The target was the anti-sigma factor antagonist from Halanaerobiales.

Target sequence: MINEPLKISLEANKAVIKFEGEVNFENSNQLKEKVKAELITNEEVDVLIIDLAQVSYLDSSGVGLLLSLFKFMQKRDGSLKVVNPNAKLKRVFDVTKMREIIPVFTDLDKALAES

Starting minibinder sequence: SNNLTDEEKILEIQIKALIVGLENLKQSLKDFKDHPKAQEVLKNLIKIEGKLAEKVMSKIDPDFPFDIDKFIKALENGEIDAIDKLLEKVKKYQ

Backbone model:
């Protein structure tokens, strides 16, 4: 799937991780473990933001990934936010009702400004 | 005869997707069983995986009809071992 390291930007207690391409059953577990590994080495992070601007497709496995990351952040008294989904991803979030748990923003700056 | 047809290739993909989806659903059901706002998300994920399971089971075991409504109700009632039973059957066809 992705041969490159995760694209992560750290600022104070916040981490922005950019996903690219597709998030599906073939790669969702690997992405989950890569994100958790970054969070383990960055213990100060209590706000995780997943940037989906470059994600073309996400299915129910991707929703499961986001739920797992939400639980991981909840255990460390943190939070998870999602930004920049395209129309296809928004439809998946609407059908699954994921937004009732995980806040979704259309603007990274707004997600960063909110604590 | 030695090569998979397009239909057999699609079925292989569906089996793999179902296995991963069921494993993830099982974990989500455990993680969020007492989370009030998550219950609708879980309910929708159960339906999505249940529909895929119905499609897969109709092809791999047509003599053992899969009851999607019973499966959905069992999981909504917290009977998570229904996933393990289904995984056991589906993994035989990997």
């Amino acid at each position: 799937m992705i041969n490159e390291p995760l694209k992560i930007s750290l600022e104070a207690n916040k981490a922005v991780i950019k996903f690219e391409g597709e998030v599906n059953f073939e790669n969702s577990n690997q992405l989950k473990e890569k994100v958790k590994a970054e969070l383990i080495t960055n213990e100060e992070v209590d706000v995780l933001i997943i940037d989906l601007a470059q994600v073309s497709y996400l299915d129910s496995s991707g929703v499961g990934l986001l739920l797992s990351l939400f639980k991981f952040m909840q255990k460390r008294d943190g939070s998870l936010k999602v930004v920049n989904p395209n129309a296809k991803l928004k439809r998946v979030f609407d059908v699954t009702k994921m937004r009732e748990i995980i806040p979704v923003f259309t603007d990274l700056d707004k997600a960063l400004a909110e604590s | 005869s030695n090569n998979l047809t397009d239909e057999e290739k699609i079925l292989e993909i569906q089996i793999k997707a179902l296995i991963v989806g069921l494993e993830n659903l099982k974990q989500s059901l455990k993680d969020f069983k007492d989370h009030p706002k998550a219950q609708e998300v879980l309910k929708n994920l159960i339906k999505i995986e249940g529909k895929l399971a119905e499609k897969v089971m109709s092809k791999i075991d047509p003599d053992f009809p899969f009851d999607i409504d019973k499966f959905i109700k069992a999981l909504e009632n917290g009977e998570i071992d229904a996933i393990d039973k289904l995984l056991e059957k589906v993994k035989k066809y990997q």

All structures and binding outcomes described here were computed, and none was measured.

The first candidate carried Asn44Thr, in helix 2 of the binder, where the asparagine hydrogen-bonded to the backbone of target Val95 and Thr96 and lay against Thr96. With this replacement, binding was expected to increase relative to the starting design. The threonine gave up those hydrogen bonds and rested against both residues, while binder Glu40 lost its packing against target Lys97. A compact, partly nonpolar side chain probably suited this patch better than an amide. The candidate became the reference, meaning the best design so far and the one on which further replacements were made.

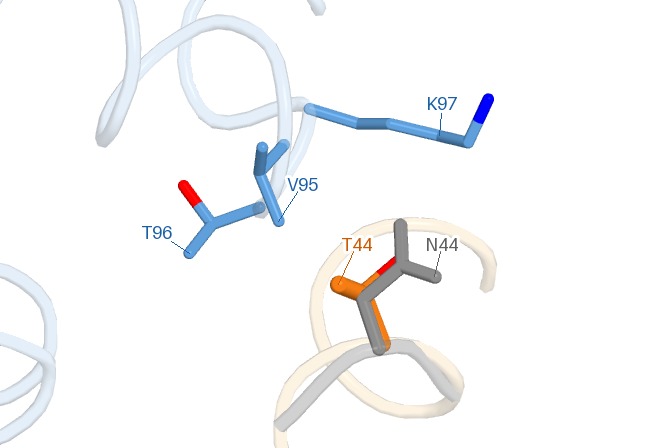
Asn44Thr beside target Val95, Thr96 and Lys97, with the old side chain in gray, the new one in orange and the target's residues in blue. These views use one predicted model apiece and draw its polar contacts as dashes; only those that persist from model to model count as bonds in the text.

Phe32Leu changed the binder loop following helix 1, where the phenyl ring lay against target Leu67, Phe70 and Lys71. Carrying it, the binder was predicted to be severely impaired in binding relative to the reference. No reliable bound arrangement emerged, so there were no new contacts to inspect. Leucine is also hydrophobic, which suggested that the size and flat face of the ring mattered here.

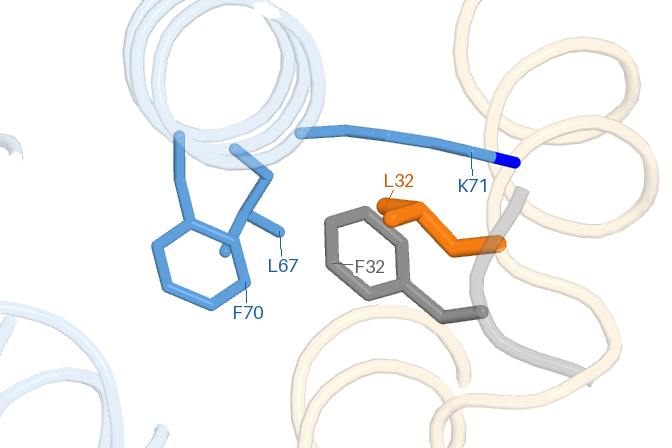
Phe32Leu with target Leu67, Phe70 and Lys71.

Lys37Asn replaced a helix 2 lysine that only grazed target Glu100 and Ile101. The prediction placed this candidate below the reference. Its position on the target was uncertain, leaving the cause open, although a long, positive side chain could have offered some attraction to Glu100 that a short, neutral one could not.

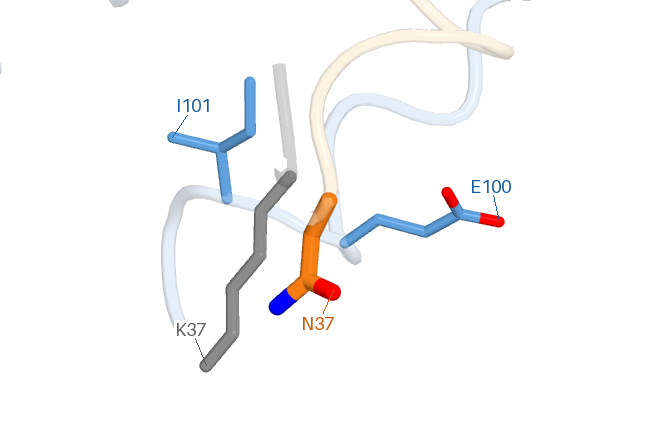
Lys37Asn near target Glu100 and Ile101.

His35Asn/Val41Ala altered a loop histidine at the fringe of target Phe70, Gln74 and Ile101, together with a helix 2 valine seated against target Leu67 and Lys97. Predicted recognition of the target was far poorer than in the reference. The complex could not be modelled with confidence. Trimming the valine plausibly removed useful hydrophobic surface, but its effect could not be separated from the loss of the histidine.

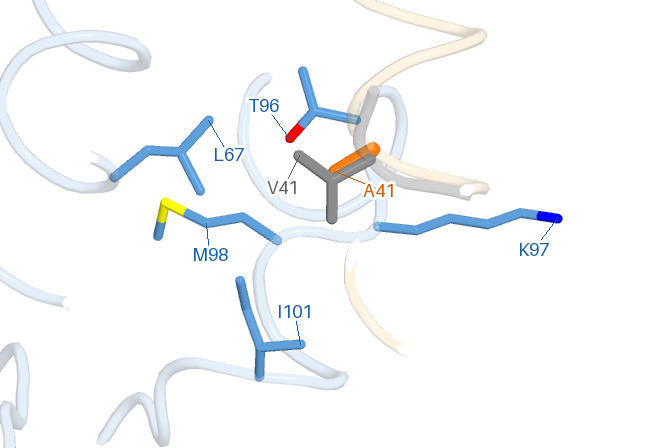
Val41Ala among target Leu67, Thr96, Lys97, Met98 and Ile101.

Next came Glu40Pro, at a helix 2 glutamate with only glancing contacts to target Thr96, Lys97 and Glu100. The binder was predicted to bind about as before. The proline settled against target Lys97, and that contact, or the removal of a negative charge near Glu100, may have offset the usual cost of proline in a helix. The reference kept its glutamate.

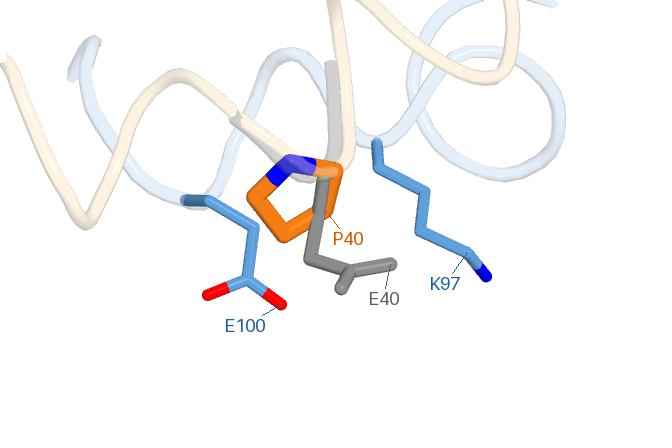
Glu40Pro beside target Lys97 and Glu100.

Asp31Glu/Leu45Val lengthened one side chain and shortened another. The aspartate, at the end of helix 1, leaned on target Lys71 and shared a backbone hydrogen bond with it, while the helix 2 leucine touched target Val63. With both replacements, binding was expected to fall sharply relative to the reference. No trustworthy complex was obtained. The longer acid might have disturbed the fit at Lys71, or the valine might have fallen short of Val63, but neither was tested alone.

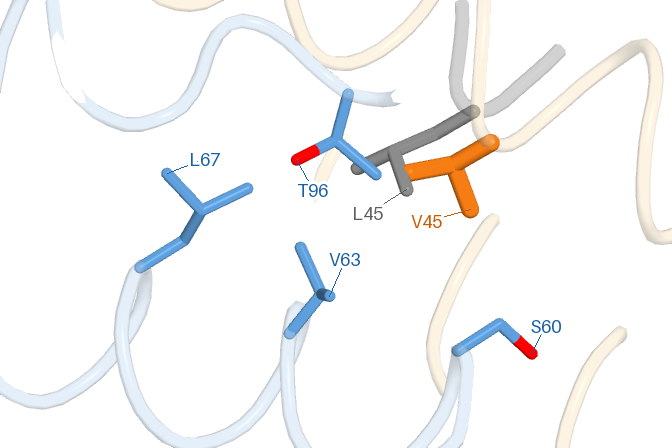
Leu45Val with target Ser60, Val63, Leu67 and Thr96.

Asn24Ile put a hydrophobic residue in helix 1, where the asparagine had brushed target Ser28, Asn29 and Ser61. This binder was modelled as impaired in binding compared with the reference. The isoleucine nevertheless packed against target Ser61 and Gly64, and binder Leu45 picked up target Ser60. The added packing did not explain the result, though a nonpolar group may have been a poor match for so polar a neighbourhood.

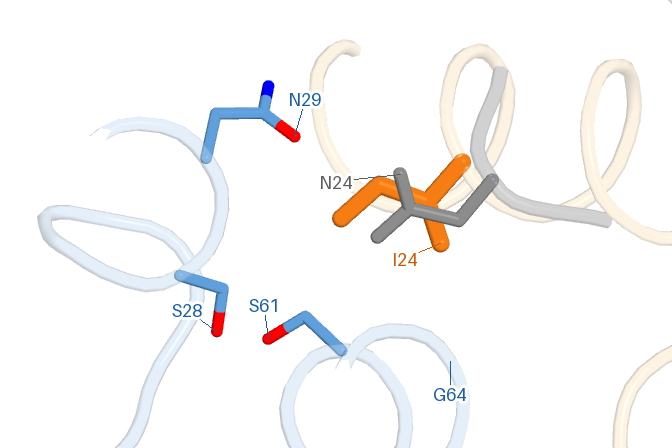
Asn24Ile among target Ser28, Asn29, Ser61 and Gly64.

Asp31Tyr/Ile48Leu exchanged the aspartate that met target Lys71, along with a helix 2 isoleucine in light contact with target Ser60 and Thr96. The calculation put the pair far below the reference, with no dependable placement on the target. Both candidates that enlarged binder Asp31 had now fared badly, hinting at a need for a short side chain there, but each carried a second replacement that could have been responsible.

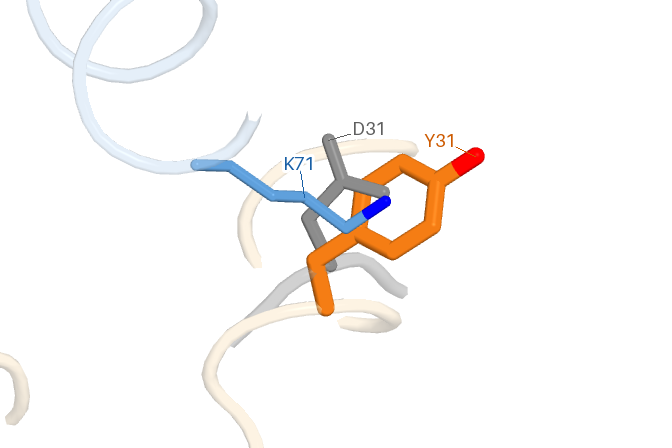
Asp31Tyr next to target Lys71.

Val41Leu modestly enlarged the helix 2 valine that lay against target Leu67 and Lys97. Computed recognition of the target was about equal to that of the reference. The leucine kept both partners and also reached target Thr96 and Met98. The site apparently had room for an extra carbon without rewarding it, and the valine stayed.

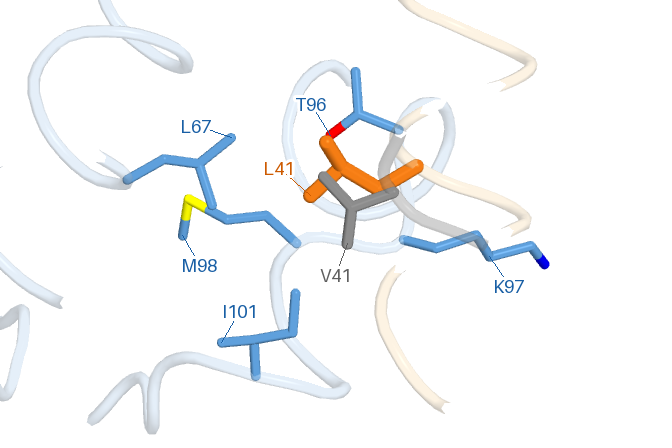
Val41Leu with target Leu67, Thr96, Lys97, Met98 and Ile101.

Ala17Val changed a helix 1 alanine that sat against the ring of target Phe25. The binder was now predicted to bind much less readily, and its bound position could not be established. In the starting design, binder Ile13, Lys16 and Val20 also gathered around that ring. The small alanine probably formed the floor of a shallow socket, which a branched side chain would have crowded.

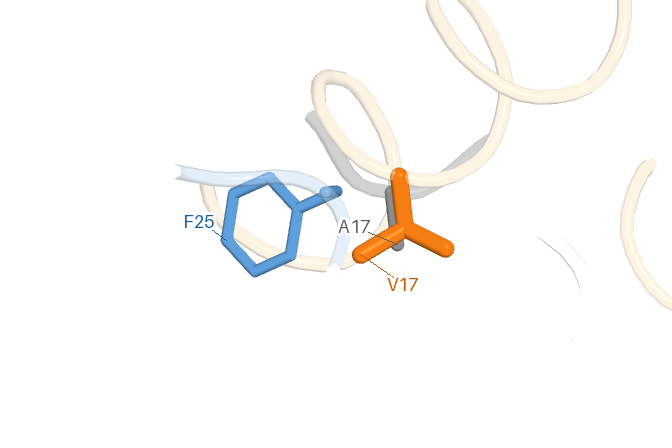
Ala17Val beside target Phe25.

Ser28Asn lay further along binder helix 1, where the serine only just reached target Leu67. With asparagine there, binding was expected to rise above that of the reference. The new residue packed against Leu67 and hydrogen-bonded to target Ser68 and the backbone of target Gly64. Elsewhere, binder Asn24 gained a hydrogen bond to target Asn29, and binder Lys37 took over from Ala38 in packing against target Ile101. The amide seemed to reach polar partners that serine was too short to engage. This candidate became the reference.

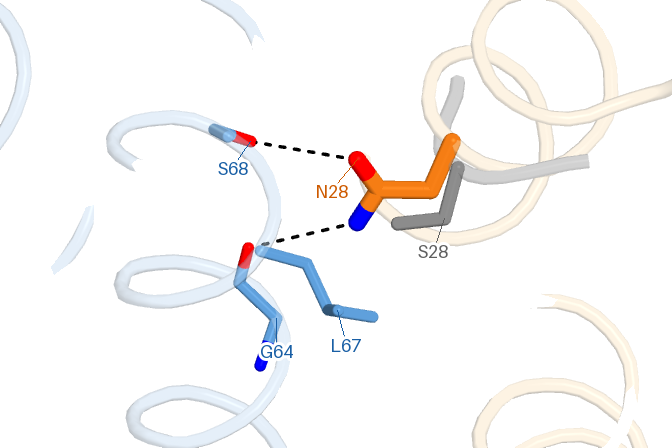
Ser28Asn with target Gly64, Leu67 and Ser68.

Lys33Pro/Glu88Asp involved the binder loop after helix 1 and a position in helix 4, neither in lasting contact with the target. Carrying the pair, the binder was improved in predicted binding over the reference. The new residues made no lasting contact either, so the interface offered no explanation. Proline might have stiffened the loop beside binder Phe32, but neither replacement was isolated, and both were carried forward.

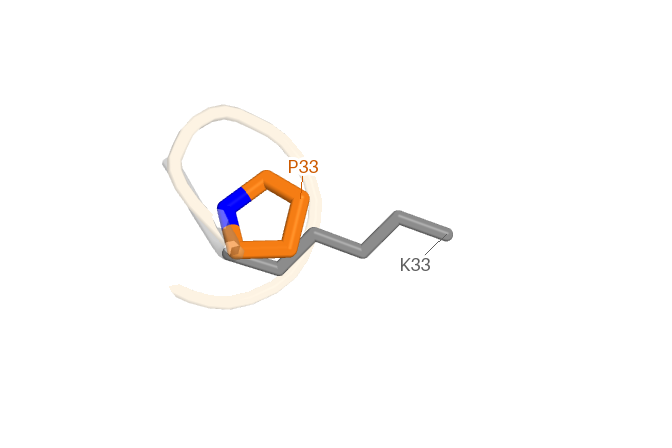
Lys33Pro, with no target residue near enough to be drawn.

Thr44Asn/Lys89Ile restored the original asparagine where threonine rested on target Val95 and Thr96, and replaced a helix 4 lysine that had no regular partner on the target. The prediction set this candidate far below the reference. Binder Asn44 touched Thr96 and hydrogen-bonded to its backbone but did not pack against Val95, and Ile89 found no steady partner. Binder His35 replaced Lys37 against target Ile101, binder Glu40 met target Lys97, and binder Glu49 hydrogen-bonded to target Ser60. The direction agreed with the earlier preference for threonine, although the helix 4 replacement may have added to the drop.

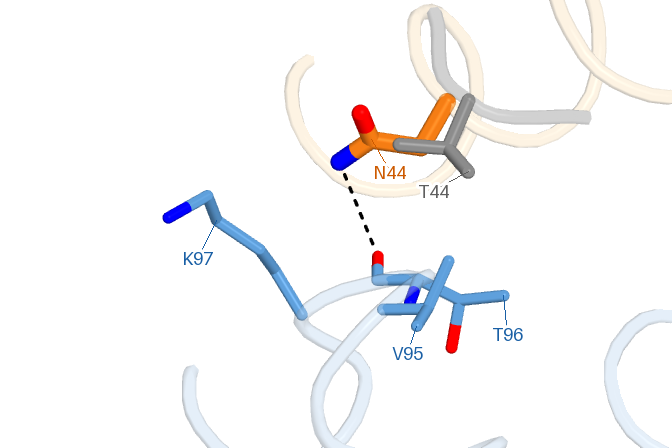
Thr44Asn beside target Val95, Thr96 and Lys97.

Phe32Thr/Leu45Ile removed the loop's ring from target Leu67, Phe70 and Lys71, and reshaped the helix 2 leucine that by now touched target Ser60 and Val63. Modelled recognition was much poorer than in the reference, and no convincing bound structure resulted. Losing the ring was a plausible cause, given Phe32Leu, but branching closer to the backbone at binder position 45 could also have contributed.

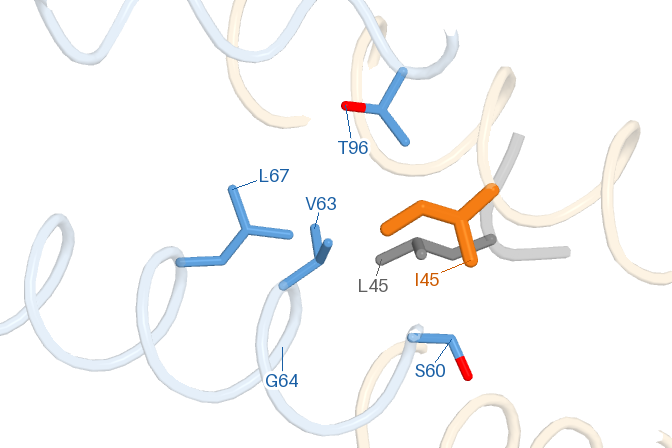
Leu45Ile among target Ser60, Val63, Gly64, Leu67 and Thr96.

Ala38Val/Val41Met enlarged residues on neighbouring turns of helix 2. The alanine skimmed target Ile101, and the valine at this stage lay against target Leu67 and Ile101. The binder was predicted to bind far less readily than the reference. Both new side chains contacted Leu67 and Ile101, the methionine also reached target Val63, Thr96 and Met98, and binder Glu49 gained a hydrogen bond to target Ser60. However, binder Asn28 lost its hydrogen bonds to target Gly64 and Ser68, and binder Leu42 came away from Leu67. The combined bulk may have levered the binder out of its earlier seat.

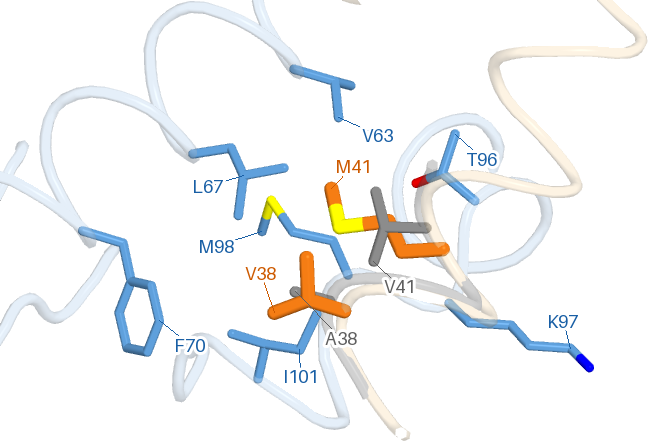
Ala38Val/Val41Met with target Val63, Leu67, Phe70, Thr96, Lys97, Met98 and Ile101.

Ala38His changed only that helix 2 alanine at the edge of target Ile101. Binding was expected to decrease greatly relative to the reference. Without a reliable complex the reason remained an inference, but both candidates with a larger residue here were consistent with there being little spare room.

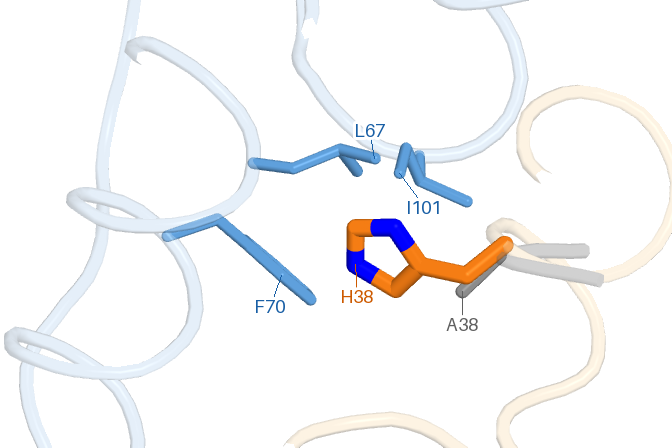
Ala38His laid onto the earlier design's pose, with target Leu67, Phe70 and Ile101.

Ile80Val shortened a helix 4 side chain that made no persistent contact with the target. Carrying it, the binder was essentially unchanged in predicted binding. The valine likewise had no steady target partner, and so conservative a replacement was presumably easy for the fold to absorb. It was not carried forward.

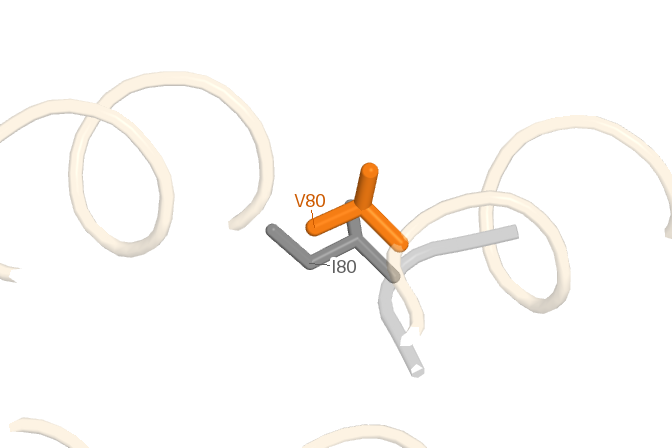
Ile80Val, with no target residue close enough to show.

Ile10Ala trimmed a residue early in binder helix 1, also without sustained target contact. The calculation placed this candidate above the reference, and it was adopted. The alanine did not steadily engage the target either, so the contacts left the gain unexplained, though an indirect effect on how helix 1 sat was possible.

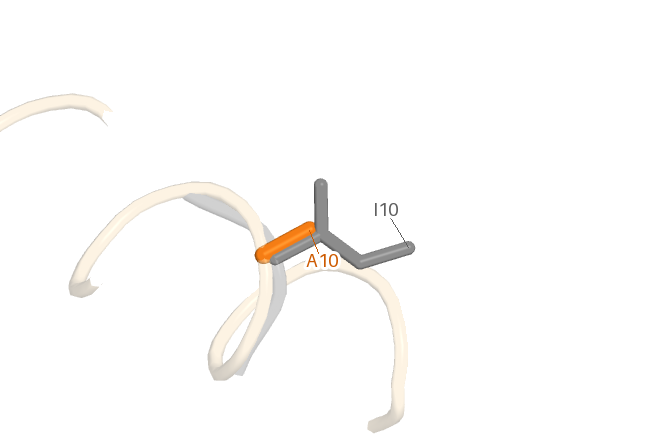
Ile10Ala, with no target residue within drawing range.

The best design overall therefore carried Ile10Ala/Ser28Asn/Lys33Pro/Asn44Thr/Glu88Asp. It was predicted to bind far better than the starting design, and its interface was modelled with confidence.

Final sequence: SNNLTDEEKALEIQIKALIVGLENLKQNLKDFPDHPKAQEVLKTLIKIEGKLAEKVMSKIDPDFPFDIDKFIKALENGEIDAIDKLLDKVKKYQ

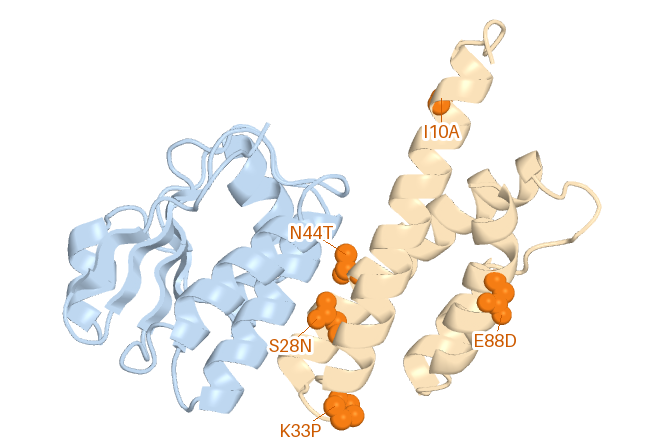
The whole final complex, with the target in pale blue, the binder in pale orange and the side chains that differ from the start as orange spheres.

Taken together, the predictions favored a binder that met this target with two helices and the loop between them. On helix 1, Ile13, Lys16, Ala17 and Val20 cradled target Phe25, with the small alanine strongly preferred to valine. Further along, amides were favored: binder Asn24 hydrogen-bonded to target Asn29, and binder Asn28 to target Ser68 and the Gly64 backbone. Binder Asp31 held target Lys71, and an aromatic ring at binder position 32 covered target Leu67, Phe70 and Lys71.

On helix 2, the predictions favored threonine at position 44 against target Val95 and Thr96, a small residue at 38, and a medium aliphatic one at 41, where valine and leucine did about equally well. In the final model, binder Val41 met target Ile101, while binder Leu42, Leu45 and Ile48 between them covered target Leu67, Val63 and Ser60. Binder Lys37, preferred to asparagine, lay against target Glu100. Binder Glu40 formed a salt bridge with target Lys97, although proline had earlier been tolerated there. Away from the contacts, binder Ala10 and the Pro33/Asp88 pair were favored for reasons that remained unclear.

The predictions argued against removing the ring at binder position 32, adding bulk at 17 or 38, or putting a hydrophobic residue at 24. Replacements at 31 and 45 also warranted caution, though they were tested only in pairs. Extra contacts alone did not ensure better predicted binding, and the interface replacements that did improve it were modest ones that appeared to match the size and polarity of the target surface opposite them.